Designing a minibinder against a DUF4251 domain protein

The starting design is a 64-residue minibinder whose two helices lie against a DUF4251 domain-containing protein from Prevotellaceae. The structures and binding effects here are all computed and may be mistaken.

Target: MPRIFFIFAMLLAIVPSASAQQSLEQSKRSSPSINVPISDTLTGTFYNDDIGLRLHVDLGKERLIVPGMAFLGPVFAYMDGRIYGSWMLVKKEVKNGKAILRFTNEIGSDSQDVELTQTADGNYFYRTLGGNNVKKVVGRRLVKIADSMPMKRRALDQ

Starting design: PFFKSEKDFREFEKRYEKAEKIFFRGLRLLLKKYDFLKDSKHDTSSFAANLIALQMVFLKMVFP

This is the structural model for those sequences.
Amino acid sequence: MPRIFFIFAMLLAIVPSASAQQSLEQSKRSSPSINVPISDTLTGTFYNDDIGLRLHVDLGKERLIVPGMAFLGPVFAYMDGRIYGSWMLVKKEVKNGKAILRFTNEIGSDSQDVELTQTADGNYFYRTLGGNNVKKVVGRRLVKIADSMPMKRRALDQ
Amino acid sequence: PFFKSEKDFREFEKRYEKAEKIFFRGLRLLLKKYDFLKDSKHDTSSFAANLIALQMVFLKMVFP
Repeated sequence: MPRIFFIFAMLLAIVPSASAQQSLEQSKRSSPSINVPISDTLTGTFYNDDIGLRLHVDLGKERLIVPGMAFLGPVFAYMDGRIYGSWMLVKKEVKNGKAILRFTNEIGSDSQDVELTQTADGNYFYRTLGGNNVKKVVGRRLVKIADSMPMKRRALDQ
Repeated sequence: PFFKSEKDFREFEKRYEKAEKIFFRGLRLLLKKYDFLKDSKHDTSSFAANLIALQMVFLKMVFP
């Protein structure tokens, strides 16, 4: 089988890449009123029980394990809950008091940029950037969840 | 890879097809995690370790 040979050949070829190009995409949406700045060591599980979304975050230490995907090694954050699939963080930036978080889905086919801010009441606000690919299952269909939502914080389970 | 029966070969082929799908899904996720086009400060030793871990998952699925 050619597939068997291909996989075994891949075991022998681990190639680090040294070249990279940087591109930054910034949100053009206006910020709400002045809020408490997000720490670049933010930790917690951020959740909204009405929608069922959970963000598990440790921006200071890459230590979280995505359930069922231990081969990924530790990540800084992942999303789960009453949504279709789990999403892992692939890029993070804390800038202008906000966390800008890029997630990819379980199969690597989609991405979702998320803005997380802390509001003056000590709670948090989740906002999708560049559209919303995060969905839930309703019957036999996938339906987008809300584009933004308030979030509460609790301690990480890990 | 000497198979003693047609059933043994069919079971091997089924495990291999399943393992291959999971391996390529996992490889895509690892490439997204270590996206060299978006971040020049990536850790190649961690990528290698995670890729080896994914290869071990594949091998365990094919040869349990």

Residues belong to the binder unless marked as the target's. Tyr16, Phe23 and Phe24 of the first helix, with Phe58 and Leu59 of the second, cover the target's greasy N-terminal helix. Leu30 and Leu54 meet target Phe71, while Arg25, Arg28 and Leu29 rest on target loop 106–108.

Imagine a candidate with tyrosine in place of Gly26 and asparagine in place of Arg28. How does its affinity compare?

Prediction: Lower, with no reliable pose. Gly26 grazes target Phe71, and Arg28 lies against target Gly108. A ring may not fit where glycine sits, and asparagine may fall short.

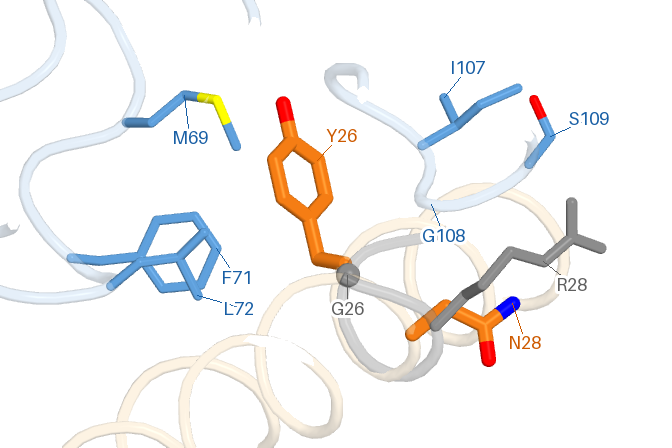
Tyr26 and Asn28 near target Phe71 and Gly108, with old side chains gray, new ones orange and target residues blue. Dashes in these pictures mark polar contacts in a single prediction; the text counts only contacts that most of the models share.

Does tryptophan in place of Leu29, with methionine in place of Leu59, loosen the hold?

Prediction: Yes, and the pose becomes uncertain. Leu29 nestles among target Leu72, Glu106 and Ile107, and Leu59 meets target Leu11. Either site may prefer leucine's compact shape.

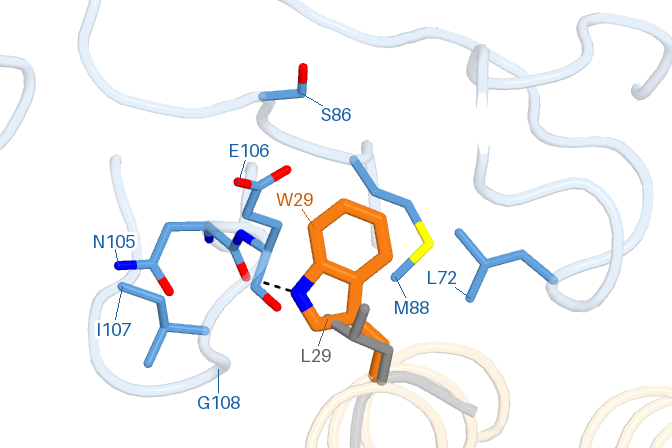
Tryptophan at 29 near target Leu72, Glu106 and Ile107.

What follows from tryptophan in place of Arg25 and isoleucine in place of Phe58?

Prediction: Weaker binding, without a dependable pose. Tryptophan may crowd target Ile107, which Arg25 touches, while isoleucine offers target Ile7 less surface than Phe58 does.

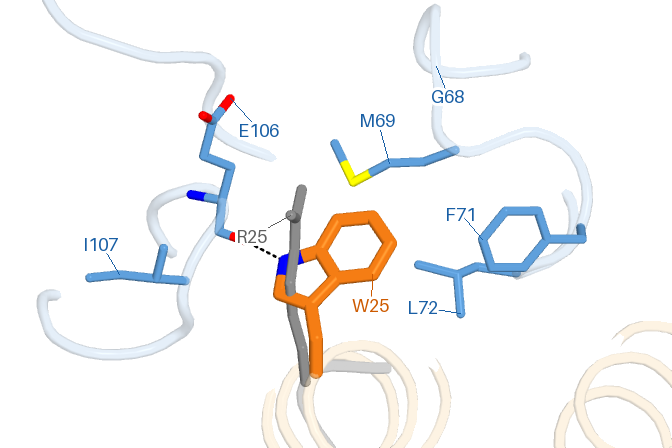
Tryptophan at 25 near target Ile107.

Picture glutamate in place of Arg10 and leucine in place of Lys32. Where does affinity land?

Prediction: Higher, making this the best design so far. Neither residue at position 10 holds a steady target contact. Leu32 keeps lysine's contacts with target Thr104 and Gly108, perhaps covering them better without a charge, and Leu37 now reaches target Glu62 and Phe76.

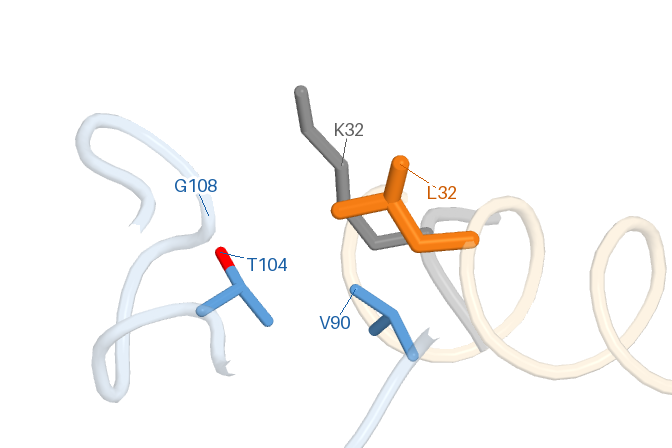
Leucine at 32 near target Val90, Thr104 and Gly108.

Does leucine in place of Glu20, with methionine in place of Leu29, reduce the grip?

Prediction: Yes. Leucine cannot form Glu20's salt bridge with target Arg3. Met29 adds target Met69 and Leu72 to its neighbours, but the pose shifts, and Tyr16 loses target Arg3 while Phe12 loses target Ile4.

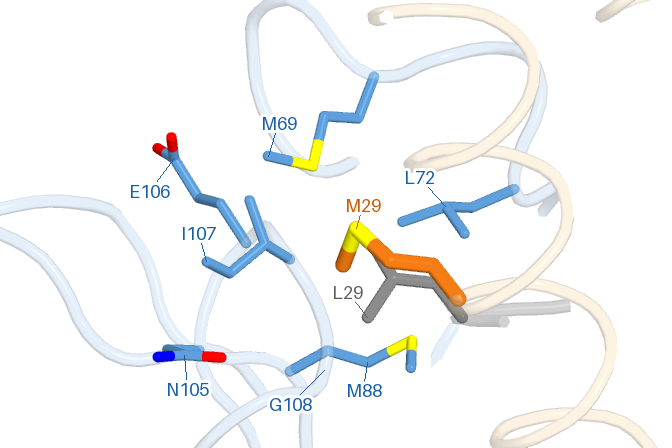
Methionine at 29 near target Met69, Leu72 and Met88.

What do glutamine in place of Lys38 and methionine in place of Leu54 do to binding?

Prediction: It weakens greatly, and no clear pose emerges. Lys38 only brushes target Gln21, so the likelier cause is disturbing Leu54's fit against target Phe71.

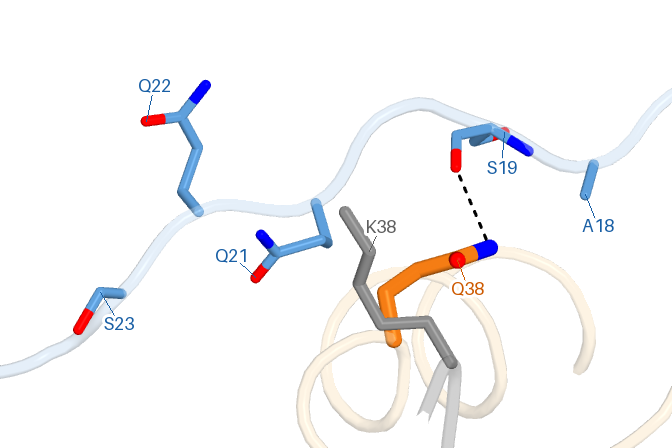
Glutamine at 38 near target Gln21.

Suppose we put lysine in place of Phe9 and tryptophan in place of Phe36. How does affinity compare?

Prediction: It is lower. Lys9 gives up the contact with target Met1. Trp36 keeps target Val90 but trades target Phe76, Lys91 and Lys92 for target Arg102 and Ser111, and Leu37 loses its grip. The larger ring may not suit phenylalanine's niche.

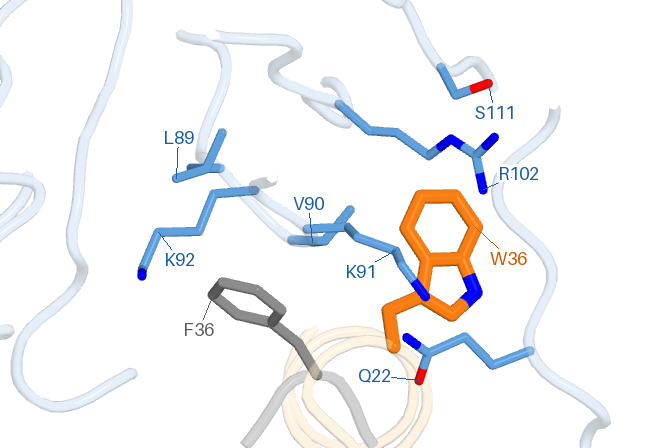
Tryptophan at 36 near target Val90, Arg102 and Ser111.

Does methionine in place of Leu29, with asparagine in place of Leu37, weaken the hold?

Prediction: Yes, greatly, leaving the pose unresolved. Leu29 lies on target Met88 and Glu106, and Leu37 on target Glu62 and Phe76. Met29 fares less badly when paired with Leu20, suggesting that polar asparagine is a poor partner for the target's ring.

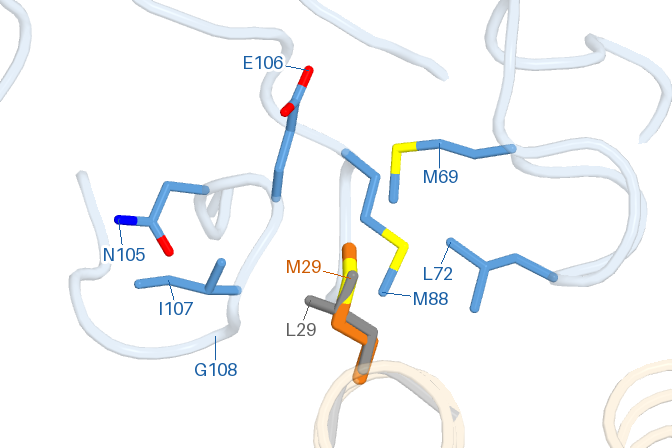
Methionine at 29 near target Met88 and Glu106.

What comes of tryptophan in place of Phe23 and valine in place of Thr44?

Prediction: Binding is about the same, and the swaps are not kept. Trp23 retains target Met10 and adds target Ile7, but the pose shifts and Leu37 leaves target Glu62, perhaps cancelling any gain. Loop position 44 has no lasting contact either way.

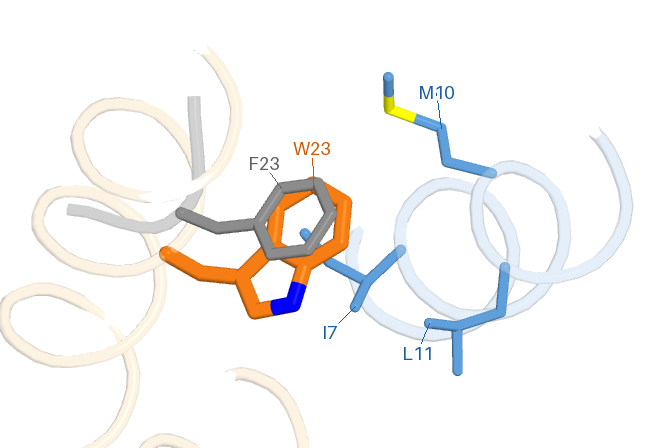
Tryptophan at 23 near target Ile7 and Met10.

Imagine leucine in place of Phe9 and phenylalanine in place of Leu54. How does affinity fare?

Prediction: It falls steeply, with no trustworthy pose. Phe9 touches target Met1, and Leu54 meets target Phe71. Both replacements at 54 accompany large losses, hinting that shape matters there beyond greasiness.

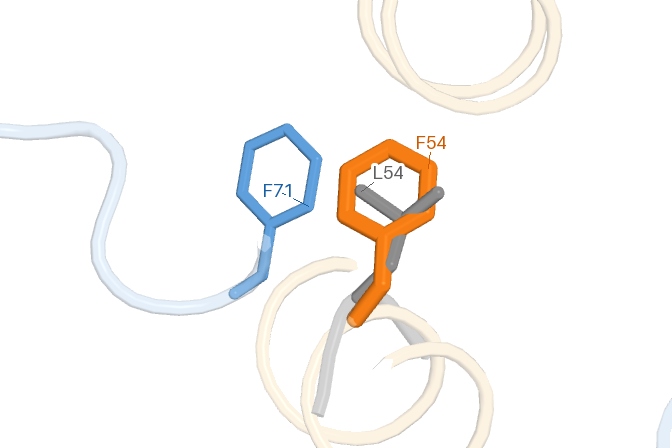
Phenylalanine at 54 near target Phe71, overlaid on the earlier design's pose.

Does alanine in place of Tyr16, with serine in place of Arg25, reduce the hold?

Prediction: No, it becomes firmer, and this is now the best design so far. Ala16 still touches target Arg3 but drops tyrosine's backbone hydrogen bonds and its packing on target Ile4 and Ile7. Ser25 stays on target Ile107, Leu29 gains target Leu72, and Gln55 leaves target Leu11. The contacts hardly explain the gain, though smaller side chains may let the helix settle.

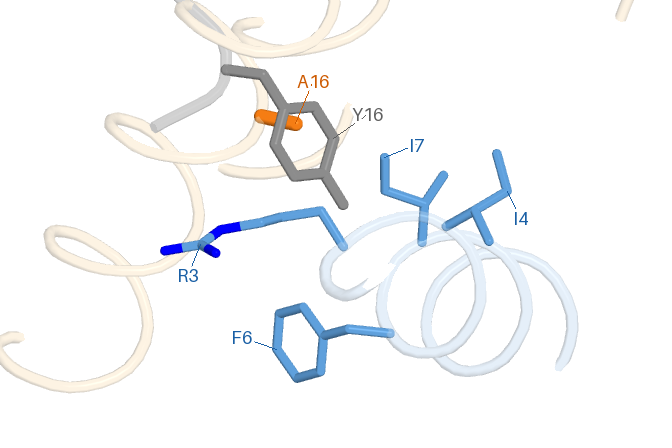
Alanine at 16 near target Arg3, Ile4 and Ile7.

What is the effect of histidine in place of Leu32 and isoleucine in place of Asn50?

Prediction: Much weaker binding and no settled pose. Histidine brings polarity to Leu32's spot on target Thr104, and isoleucine's side chain cannot reproduce Asn50's hydrogen bond to the backbone of target Leu72.

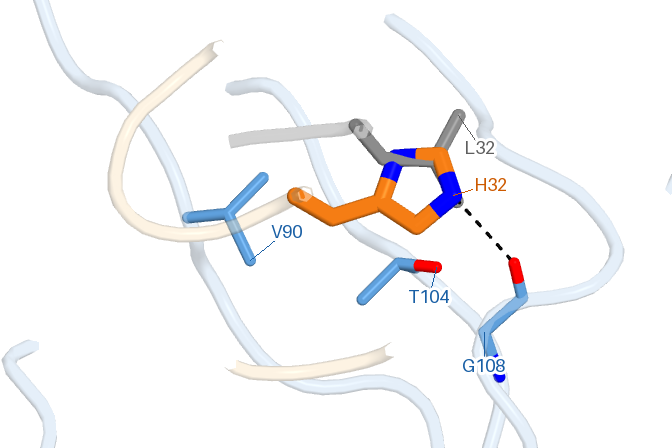
Histidine at 32 near target Val90 and Thr104.

Consider serine in place of Glu17 and glycine in place of Ala49. How does affinity compare?

Prediction: Far higher, so this becomes the best design so far. Ser17 only skims target Arg3, giving up a salt bridge, and position 49 has no steady contact before or after. His42 gains target Phe76, Asn50 moves its backbone bond from target Leu72 to Phe71, and Leu29 leaves target Leu72. This resettling may help, but neither swap can be credited alone.

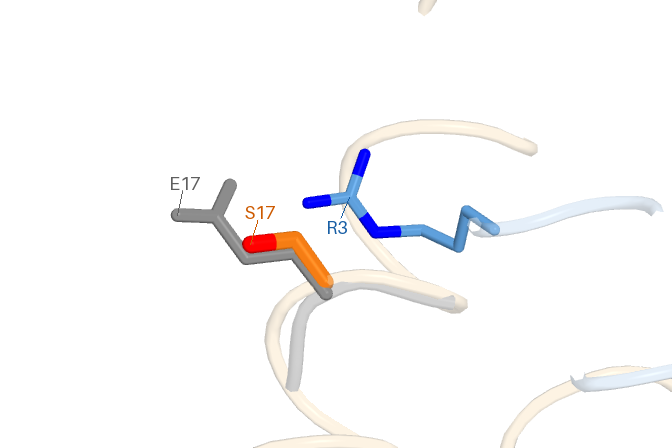
Serine at 17 near target Arg3.

Does methionine in place of Phe24, with phenylalanine in place of Ser46, loosen the grip?

Prediction: Yes, sharply. Phe24 rests on target Phe6, which Met24 scarcely reaches, so lost ring packing is a plausible cause. Position 46 makes no steady contact in either form.

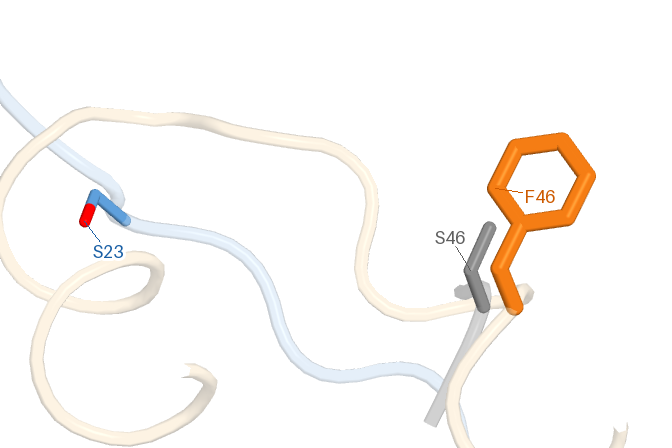
Phenylalanine at 46 near target Ser23.

What happens with aspartate in place of Glu20 and lysine in place of Leu32?

Prediction: Binding is much weaker, and the pose is in doubt. Aspartate keeps the charge but may be too short for Glu20's salt bridge with target Arg3. Lys32 returns a charge beside target Thr104, undoing an earlier swap.

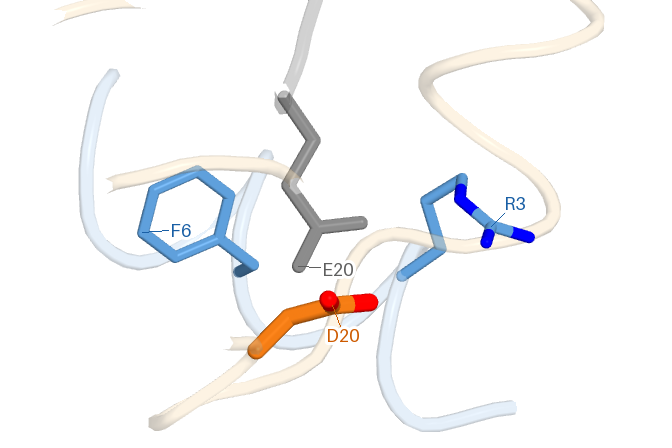
Aspartate at 20 near target Arg3 and Phe6, overlaid on the earlier design's pose.

Imagine glycine in place of Lys33 and valine in place of Ile52. Where does affinity go?

Prediction: Far lower, with no convincing pose. Lys33 hydrogen-bonds to the backbone of target Leu72 and Pro74 and lies on target Met88. Glycine removes that side chain and may loosen the helix, while valine shortens the reach toward target Ser17.

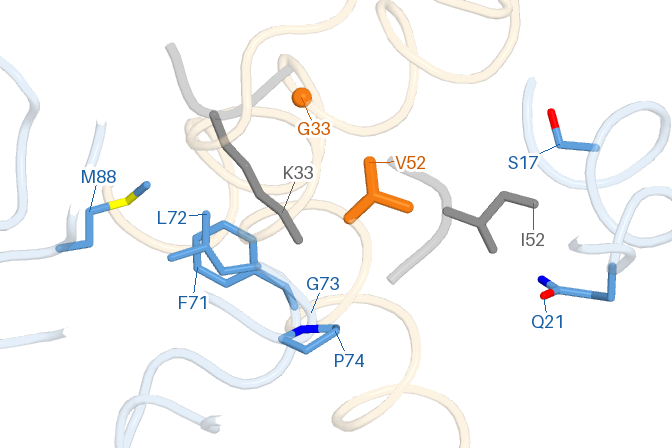
Gly33 and Val52 near target Leu72, Pro74, Met88 and Ser17, overlaid on the earlier design's pose.

Does glutamine in place of Arg28, with alanine in place of Ser46, reduce the hold?

Prediction: Yes, greatly. Gln28 keeps arginine's bond to the backbone of target Ile107 and adds one to target Gly108, while position 46 stays out of steady contact. Ser17 bonds to target Arg3 and Leu29 regains target Leu72, but His42 loses target Phe76. These contacts do not explain so large a drop.

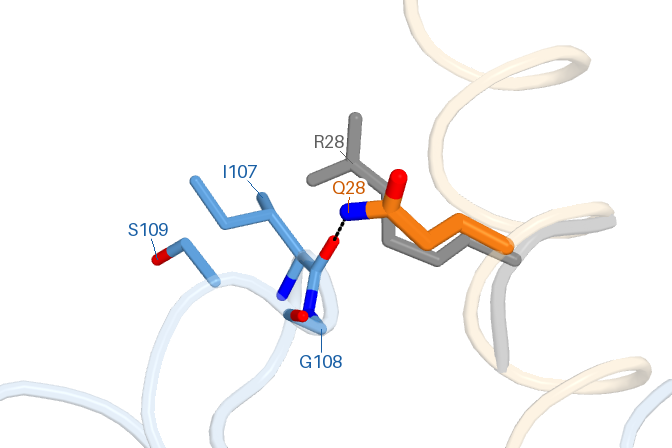
Glutamine at 28 near target Ile107 and Gly108.

The best design overall carries Glu10, Ala16, Ser17, Ser25, Leu32 and Gly49. It has a confidently modelled interface and is predicted to bind far better than the start.

Final design: PFFKSEKDFEEFEKRASKAEKIFFSGLRLLLLKYDFLKDSKHDTSSFAGNLIALQMVFLKMVFP

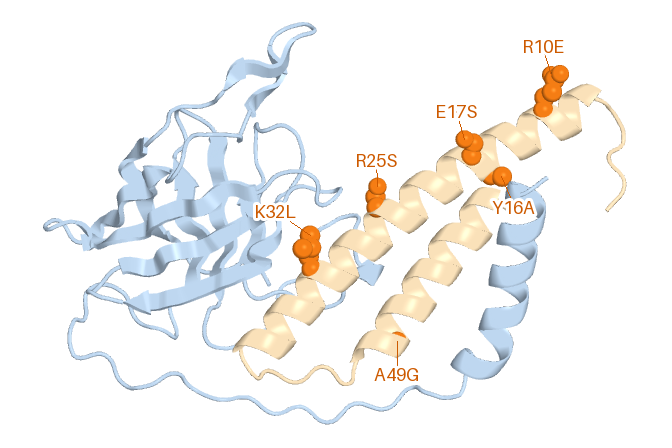
The final complex, with the target pale blue, the binder pale orange and side chains that differ from the start as orange spheres.

So what does this target want? Since swaps come in pairs, each preference is an inference. The predictions favor hydrophobic cover for the target's N-terminal helix, from Phe24, Phe58, Leu59 and an aromatic ring at 23, with Glu20 reaching target Arg3. They favor leucine at 54 against target Phe71, at 29 against target Met88 and Ile107, and at 32 against target Thr104, with Phe36 and Leu37 alongside. Lys33, Asn50 and Arg28 supply hydrogen bonds to the backbone of the target's loops.

The predictions also favor small residues at 16, 17, 25 and 49, and keeping Ser46 despite its lack of steady contact. They argue against bulky rings at 25, 26, 29 and 54, tryptophan at 36, polar side chains at 32 and 37, and replacing Glu20 or Lys33 with something shorter.